Editing a minibinder against a Bathyarchaeota Metanogen output domain-containing protein

Target sequence: MCAGASVREEERRLRALVGFYDSFLKLTLKGLRDVVGERGALSVLKFAAREYGARLAKGFQALSSMDAKEALEEMLKRAGTEPSVTEEGGVLVITLRKCPFRRPEEEPLLCAITEGLIEGFLSAFKKARIHKQKTLAEGADSCVFSVEVLG

Starting binder sequence: DDPDESEAEEIEKALFMLELAIDIFKGAEKFLEKKMKKKKGGDDDKEEEMEEFIEMLKEWRRRLKEMEKELKKLLKKIKS

Predicted structure:
């Protein structure tokens, strides 16, 4: 009766507010690019995302016995990305079927956040370097990243 | 099948994204503030534009933190 409708209305309101801040993040990123240039914006995004990713990884290590691959997959699930993490010839291949951001083609620099997040997260386990293969923002069916584990 | 569990997962994603956004804004604020401290006199238009942008980031970070508090309250209700 009313209980289900009340929860759905609150969910809709919160979803709208989150979507609003997601859109505002895109506008803010555009403003950042205008103020410090594309290279500067990219540098800030990657650095901040790496810091956040590393912090998340330490939280996972403290609360579970998951290895790096399992922990990364769980983190990416929480970001709503429908992830798959496989290992091929000593390289992790990460496939995301959903972007954590809405309409990522509107602001391709947002992909730098995802790259930084993954790279920062994995750095808590071992040194890693991420390479973008293809993304939903570029019109692909999924985002695909490869990660070389360094040392 | 349980709508409360599905809603909780959506709220957890929203909290993840809010925390990510808060950290991104904080990083940008610190970077820009440091840049302004090192700035010699010169382009007042650029400095004013940067100051306005920094203030916007601070206001949005404050609002995101308020939103985060509300979402955490809702999540607690759903899981209780």
């Amino acid at each position: 009766m009313c209980a289900g409708a009340s929860v759905r209305e609150e969910e809709r309101r919160l979803r709208a507010l989150v979507g609003f801040y997601d859109s505002f993040l895109k506008l803010t990123l555009k403003g950042l690019r205008d103020v410090v240039g594309e290279r500067g914006a990219l540098s800030v995004l990657k650095f901040a995302a790496r810091e956040y990713g590393a912090r998340l990884a330490k939280g996972f290590q403290a609360l579970s016995s998951m290895d790096a691959k399992e922990a990364l997959e769980e983190m990416l699930k929480r970001a709503g990305t429908e992830p798959s993490v496989t290992e091929e010839g000593g390289v992790l291949v990460i496939t995301l079927r959903k972007c954590p951001f809405r309409r990522p083609e509107e602001e391709p620099l947002l992909c730098a956040i995802t790259e930084g997040l993954i790279e920062g997260f994995l750095s808590a386990f071992k040194k890693a370097r991420i390479h973008k293969q293809k993304t939903l923002a570029e019109g692909a069916d999924s985002c695909v990243f490869s990660v070389e584990v360094l040392g | 099948d349980d709508p409360d569990e599905s809603e909780a997962e959506e709220i957890e994603k929203a909290l993840f994204m809010l925390e990510l956004a808060i950290d991104i804004f904080k990083g940008a604020e610190k970077f820009l503030e440091k840049k302004m401290k090192k700035k010699k006199g010169g382009d007042d238009d650029k400095e004013e534009e940067m100051e306005e942008f920094i203030e916007m980031l601070k206001e949005w970070r404050r609002r995101l933190k308020e939103m985060e508090k509300e979402l955490k309250k809702l999540l607690k209700k759903i899981k209780s």

The target is a Metanogen output domain-containing protein from unclassified Candidatus Bathyarchaeota, or possibly one domain of it. The site is mostly helical. Its nonpolar and aromatic residues include L14, Y21, F24, L32, V36 and Y52, joined by P100 and F101 from a loop, while E11, R15, E51 and R55 supply charge. The 80-residue binder lays two helices against this surface.

All structures and binding outcomes here come from computational prediction, and none has been measured. In each step a script edits the reference, meaning the best design so far, which at first is the starting binder.

Step 1 combines E7->T in helix 1 with F53->D in helix 2 and is expected to reduce affinity sharply. In the reference, binder E7 sits near the like charge of target E11, and binder F53 rests on target T28, G31 and L32. The variant cannot be placed reliably, so its contacts are unknown. Putting a charge against a largely nonpolar patch is a plausible cause, although the two edits are not tested separately.

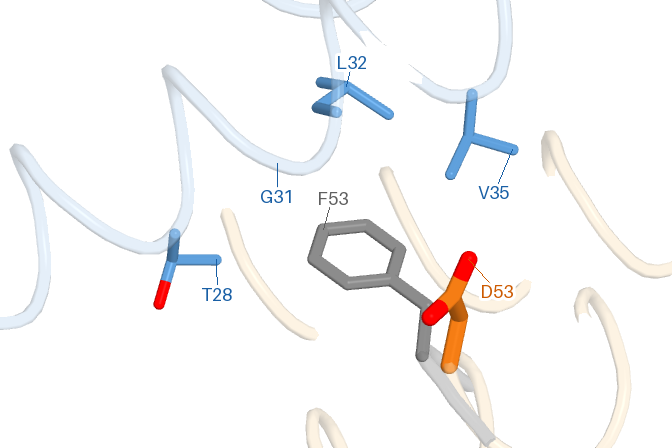
F53->D near target T28, G31, L32 and V35, with the variant laid onto the reference pose, the old side chain in gray, the new one in orange and target residues in blue. The close-ups each come from a single predicted structure, whose polar contacts are dashed; some don't hold up in repeat predictions, and the text doesn't count them.

Step 2, F31->Y with E66->A, leaves predicted affinity about the same. Binder F31 in helix 1 touches target V36 and V44, and the tyrosine keeps only V44. Position 66 in helix 2 has no lasting contact in either form. Keeping an aromatic ring at 31 probably makes this a mild change.

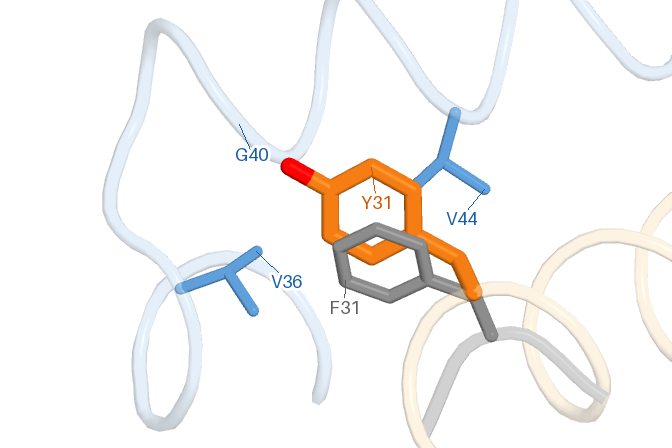
F31->Y beside target V36, G40 and V44.

Step 3 makes F16->L and R63->S, with little expected effect on affinity. Binder F16 in helix 1 lies among target Y52, L56, M75, A79 and L117. Leucine keeps the backbone hydrogen bond to Y52 and leans on target L56 and R78. In helix 2, serine gives up a glancing contact with target Y21. A smaller hydrophobic side chain thus seems adequate at 16.

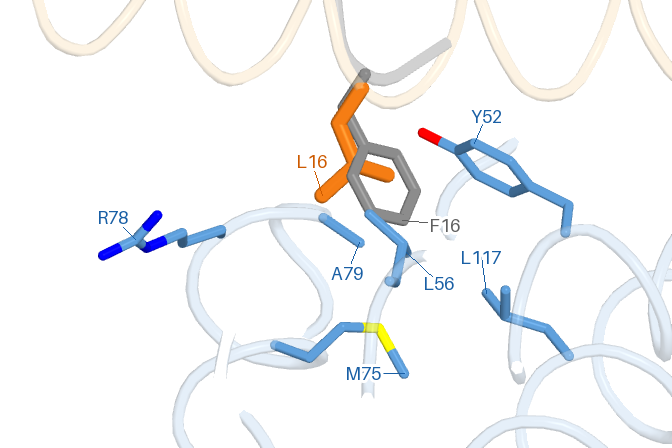
F16->L among target Y52, L56, M75, R78, A79 and L117.

In step 4, E12->R, predicted affinity hardly moves. Neither side chain at this helix 1 position holds a contact with the target, which may be why reversing the charge matters so little. Elsewhere, the salt bridge from binder E10 to target R15 disappears without evident cost.

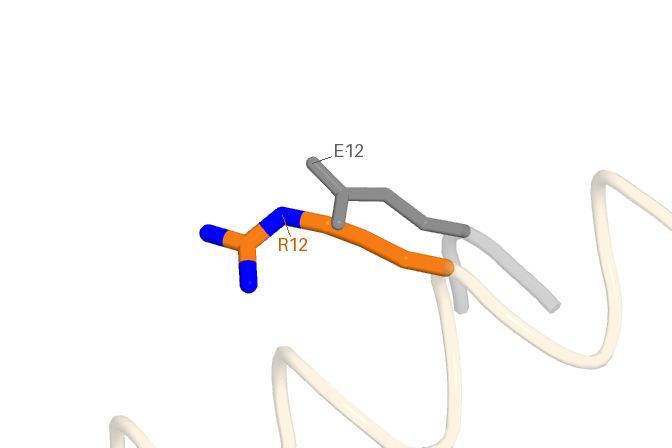
E12->R, with no target residue near enough to draw.

Step 5 pairs L32->K with L71->R, and a large reduction in affinity is expected. Binder L32 in helix 1 meets the target's own L32, and binder L71 in helix 2 meets target L14. The variant has no dependable bound arrangement. Burying a charge means stripping away its water, so either edit could be costly against a leucine.

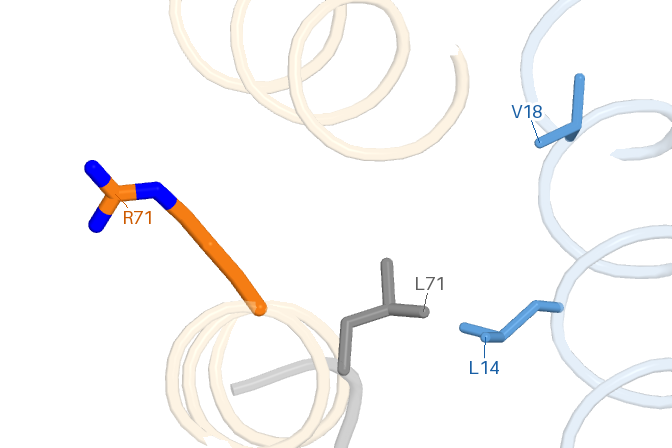
L71->R near target L14 and V18.

Step 6, A14->R, is expected to leave affinity essentially unchanged. Alanine and arginine both touch target V18 from helix 1, perhaps because arginine has a flexible, nonpolar stem. Binder K30 gains a salt bridge to target E51, while binder E10 loses its bridge to target R15.

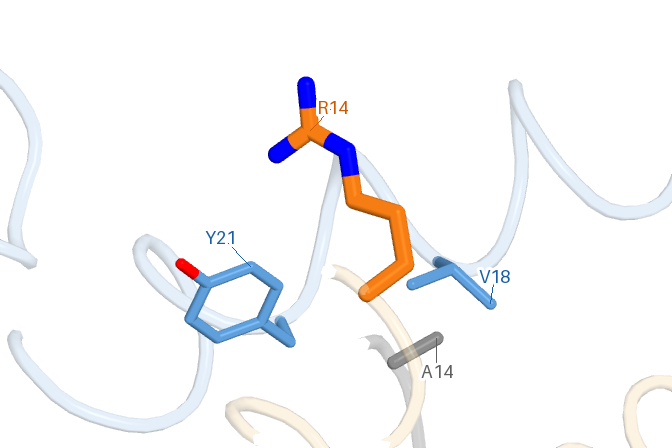
A14->R beside target V18 and Y21.

Step 7 makes F53->D and M67->N, both in helix 2, and is expected to reduce affinity. Binder F53 covers target T28, G31 and L32, and binder M67 lies on target L17 and Y21. The variant's placement is too uncertain to give new contacts. Both designs with D53 fare worse, which suggests that this position needs a nonpolar side chain, but each carries a second edit.

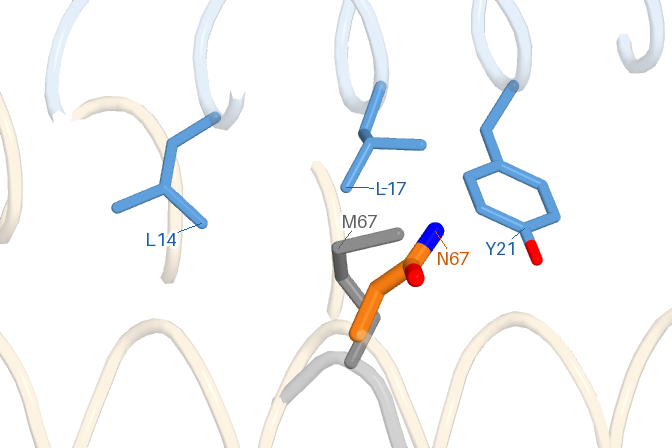
M67->N near target L14, L17 and Y21, with the variant laid onto the reference pose.

Step 8 makes E10->L alone, and predicted affinity falls. Binder E10 in helix 1 forms a salt bridge with target R15 while sitting near the negative target E11. The leucine variant cannot be positioned with confidence. It is tempting to blame the missing bridge, but steps 2, 4 and 6 lose it harmlessly, so the contacts do not explain this result.

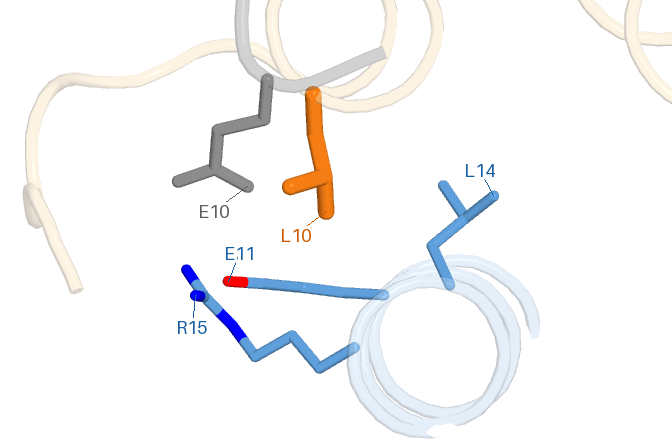
E10->L near target E11, L14 and R15.

Step 9, L74->V, makes no appreciable difference to predicted affinity. Near the end of helix 2, leucine touches target E10 and L14, whereas valine touches target E11. The exact contacts here appear to matter little.

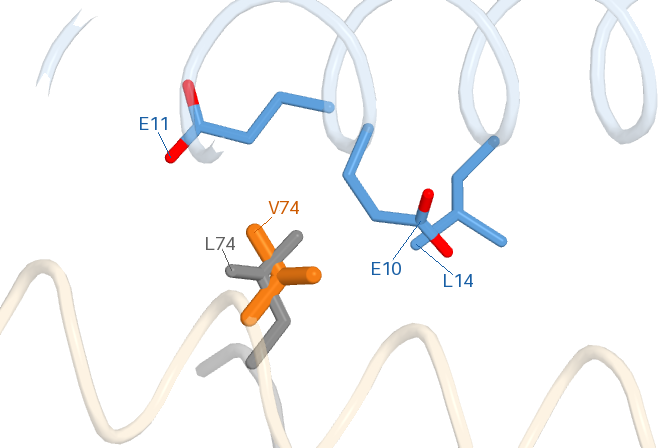
L74->V beside target E10, E11 and L14.

With K46->H in step 10, expected affinity stays level. This helix 2 lysine only grazes target D34, and histidine only grazes target V35, so there is probably little to gain or lose.

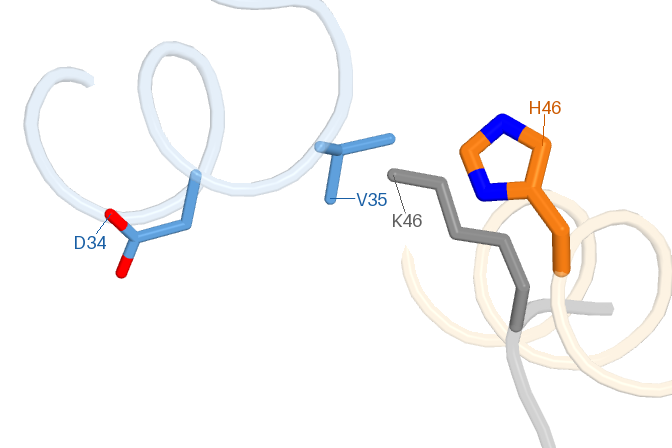
K46->H near target D34 and V35.

Step 11, E7->R, is expected neither to enhance nor to reduce affinity. Binder E7 lies against the similarly charged target E11, so a positive residue looks attractive. Yet arginine merely brushes target V7 and E11 and forms no salt bridge. The original repulsion may be weak, as is common where water screens charges.

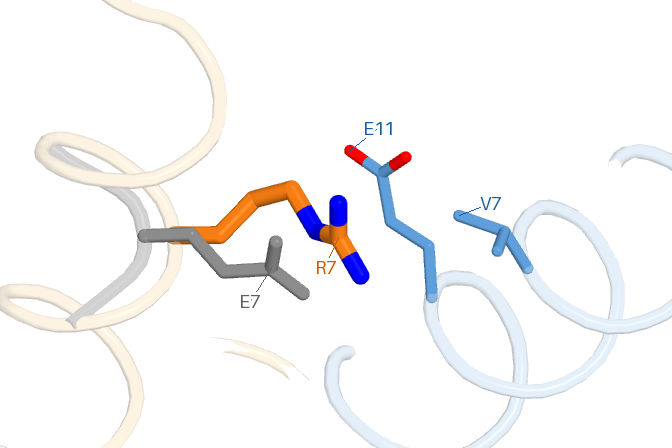
E7->R near target V7 and E11.

Step 12 joins L32->Q to L64->I, and predicted affinity drops steeply. In the reference, binder L32 contacts target L32 and binder L64 contacts target Y21; the variant yields no trustworthy pose. As in step 5, a polar residue at 32 accompanies a large loss, although isoleucine's different branching at 64 could contribute. The starting binder is still the reference.

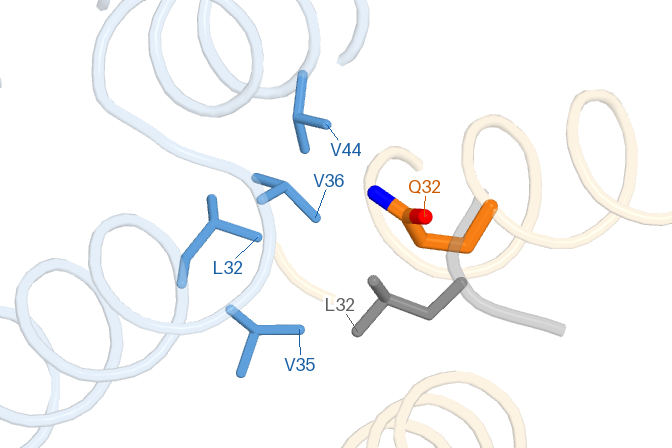
Binder L32->Q near target L32, V35, V36 and V44.

Step 13 makes D23->Y and F31->Y, both in helix 1, and is expected to enhance affinity. Binder D23 touches target Y52 and forms a salt bridge with target R55. Y23 lies across target E51, Y52 and R55 and hydrogen-bonds to R55, so it offers a broad ring while keeping a polar link. Y31 retains the contacts with target V36 and V44. Since F31->Y is part of a neutral pair in step 2, Y23 is the likelier contributor, but it is not tested alone. Both edits enter the new reference.

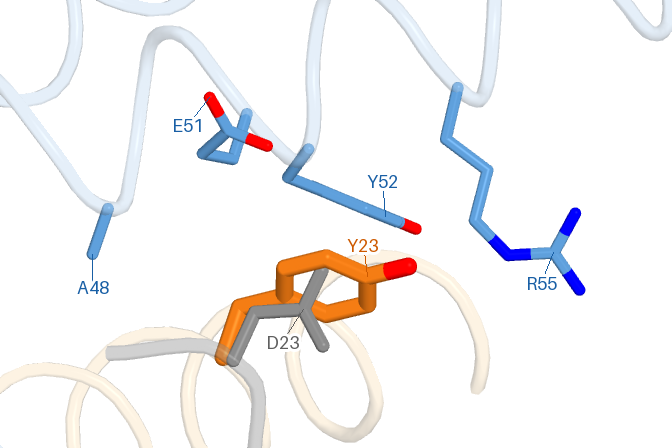
D23->Y beside target A48, E51, Y52 and R55.

In step 14, A21->L, affinity is expected to rise. Binder A21 in helix 1 has no persistent contact, whereas leucine reaches target Y21, F24 and L25. The longer side chain appears to fill a hydrophobic space that alanine leaves empty. L21 is carried forward with Y23 and Y31.

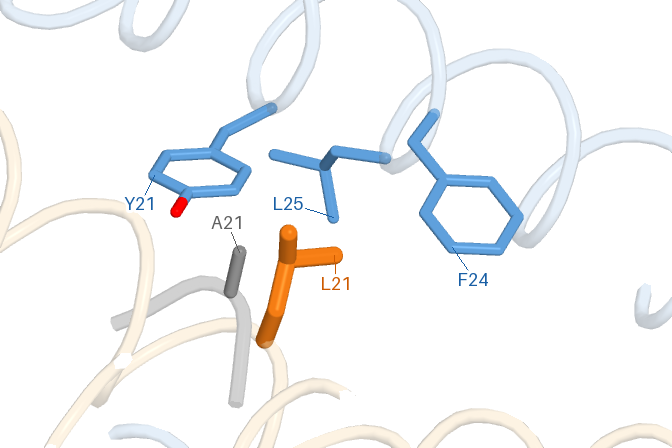
A21->L beside target Y21, F24 and L25.

Step 15, L15->I, leaves predicted affinity close to that of the updated reference. Leucine at this helix 1 position only skims target Y52, and isoleucine makes no steady contact. The position seems peripheral, and the edit is not kept.

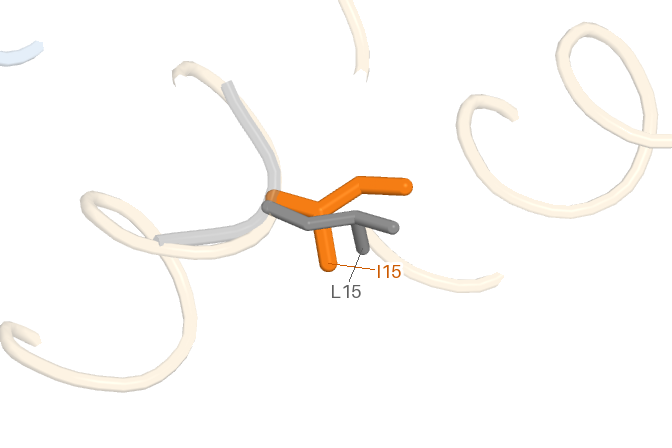
L15->I, with no target residue near enough to draw.

Step 16, M17->N, is expected to reduce affinity greatly. From helix 1, binder M17 fits against target Y21, D22 and F101, spanning a helix and a loop. Asparagine makes only a faint contact with target P100, and neighbouring binder L18 loses target Y21. A short, polar side chain probably cannot fill the space that methionine occupies. The reference keeps M17.

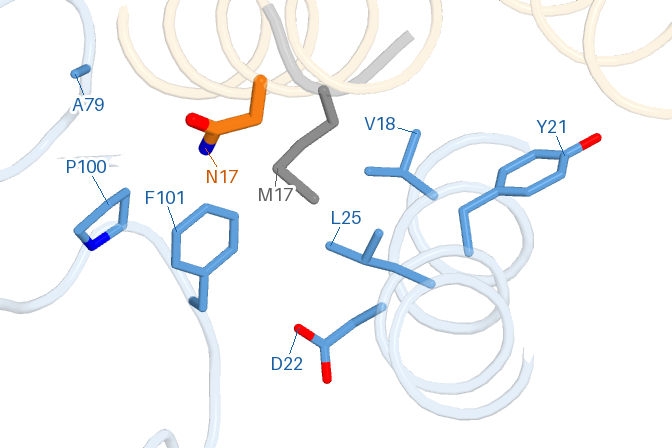
M17->N among target V18, Y21, D22, L25, A79, P100 and F101.

Step 17 makes E10->V, which is expected to enhance affinity. In the current reference, binder E10 lies against target L14 and R15 and forms a salt bridge with R15. Valine keeps both packing contacts without the bridge. Meanwhile, D2 and E5 in the binder's opening loop gain salt bridges to target K98 and R15, respectively. Hydrophobicity alone cannot explain the gain, because leucine here fares worse in step 8. Valine's smaller size, the new bridges or the edits adopted since then may account for the difference. V10 is kept.

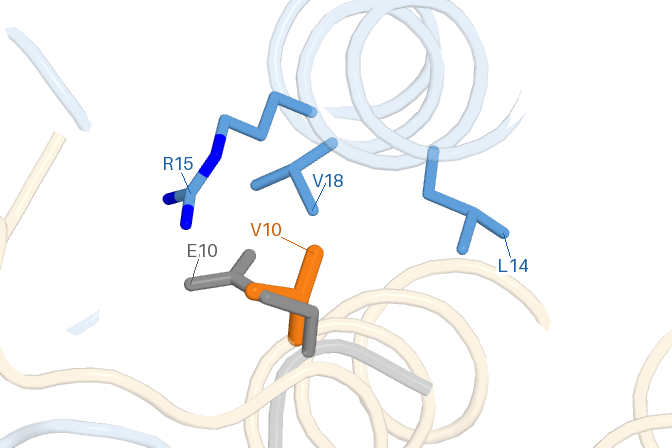
E10->V beside target L14, R15 and V18.

The best design overall carries E10->V, A21->L, D23->Y and F31->Y. Its interface is modelled with confidence, and its predicted affinity is far better than that of the starting binder.

Final binder sequence: DDPDESEAEVIEKALFMLELLIYIFKGAEKYLEKKMKKKKGGDDDKEEEMEEFIEMLKEWRRRLKEMEKELKKLLKKIKS

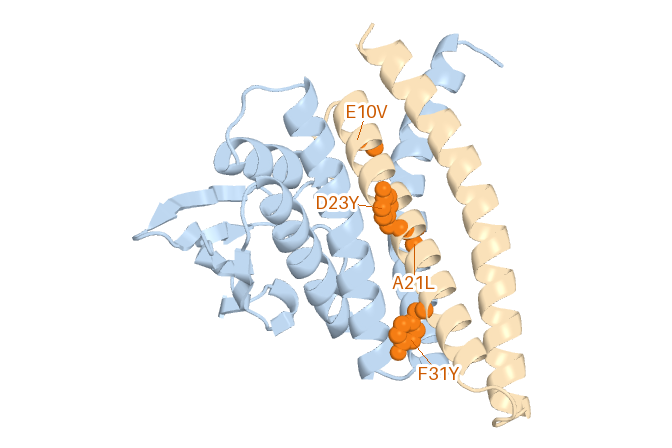
The whole final complex, with the target in pale blue, the binder in pale orange and the side chains that differ from the start as orange spheres.

Against this target, the predictions favor a long hydrophobic face, carried mainly by helix 1. At its centre they favor methionine at binder position 17, between target Y21 and F101, and leucine at 21, against target Y21, F24 and L25. Binder L20, I24, F25 and W60 also line the interface, though no edit tests them. Tyrosine at 23 appears to suit target E51, Y52 and R55, at least together with Y31. Phenylalanine or leucine seems acceptable at 16, and phenylalanine or tyrosine at 31. At 10, beside target L14 and R15, valine is favored in the improved design, while leucine is disfavored in the starting one.

The predictions argue against asparagine at 17 and, less directly, against polar or charged residues at binder positions 32 and 53, which face the target's stretch from T28 to V36. That evidence comes from paired edits, as does the case for keeping binder L64, M67 and L71. Changes at the margins, such as binder positions 12, 15 and 46, or a charge reversal at 7, bring little. The expected gains come mostly with uncharged side chains sized to fit the neighbouring target surface.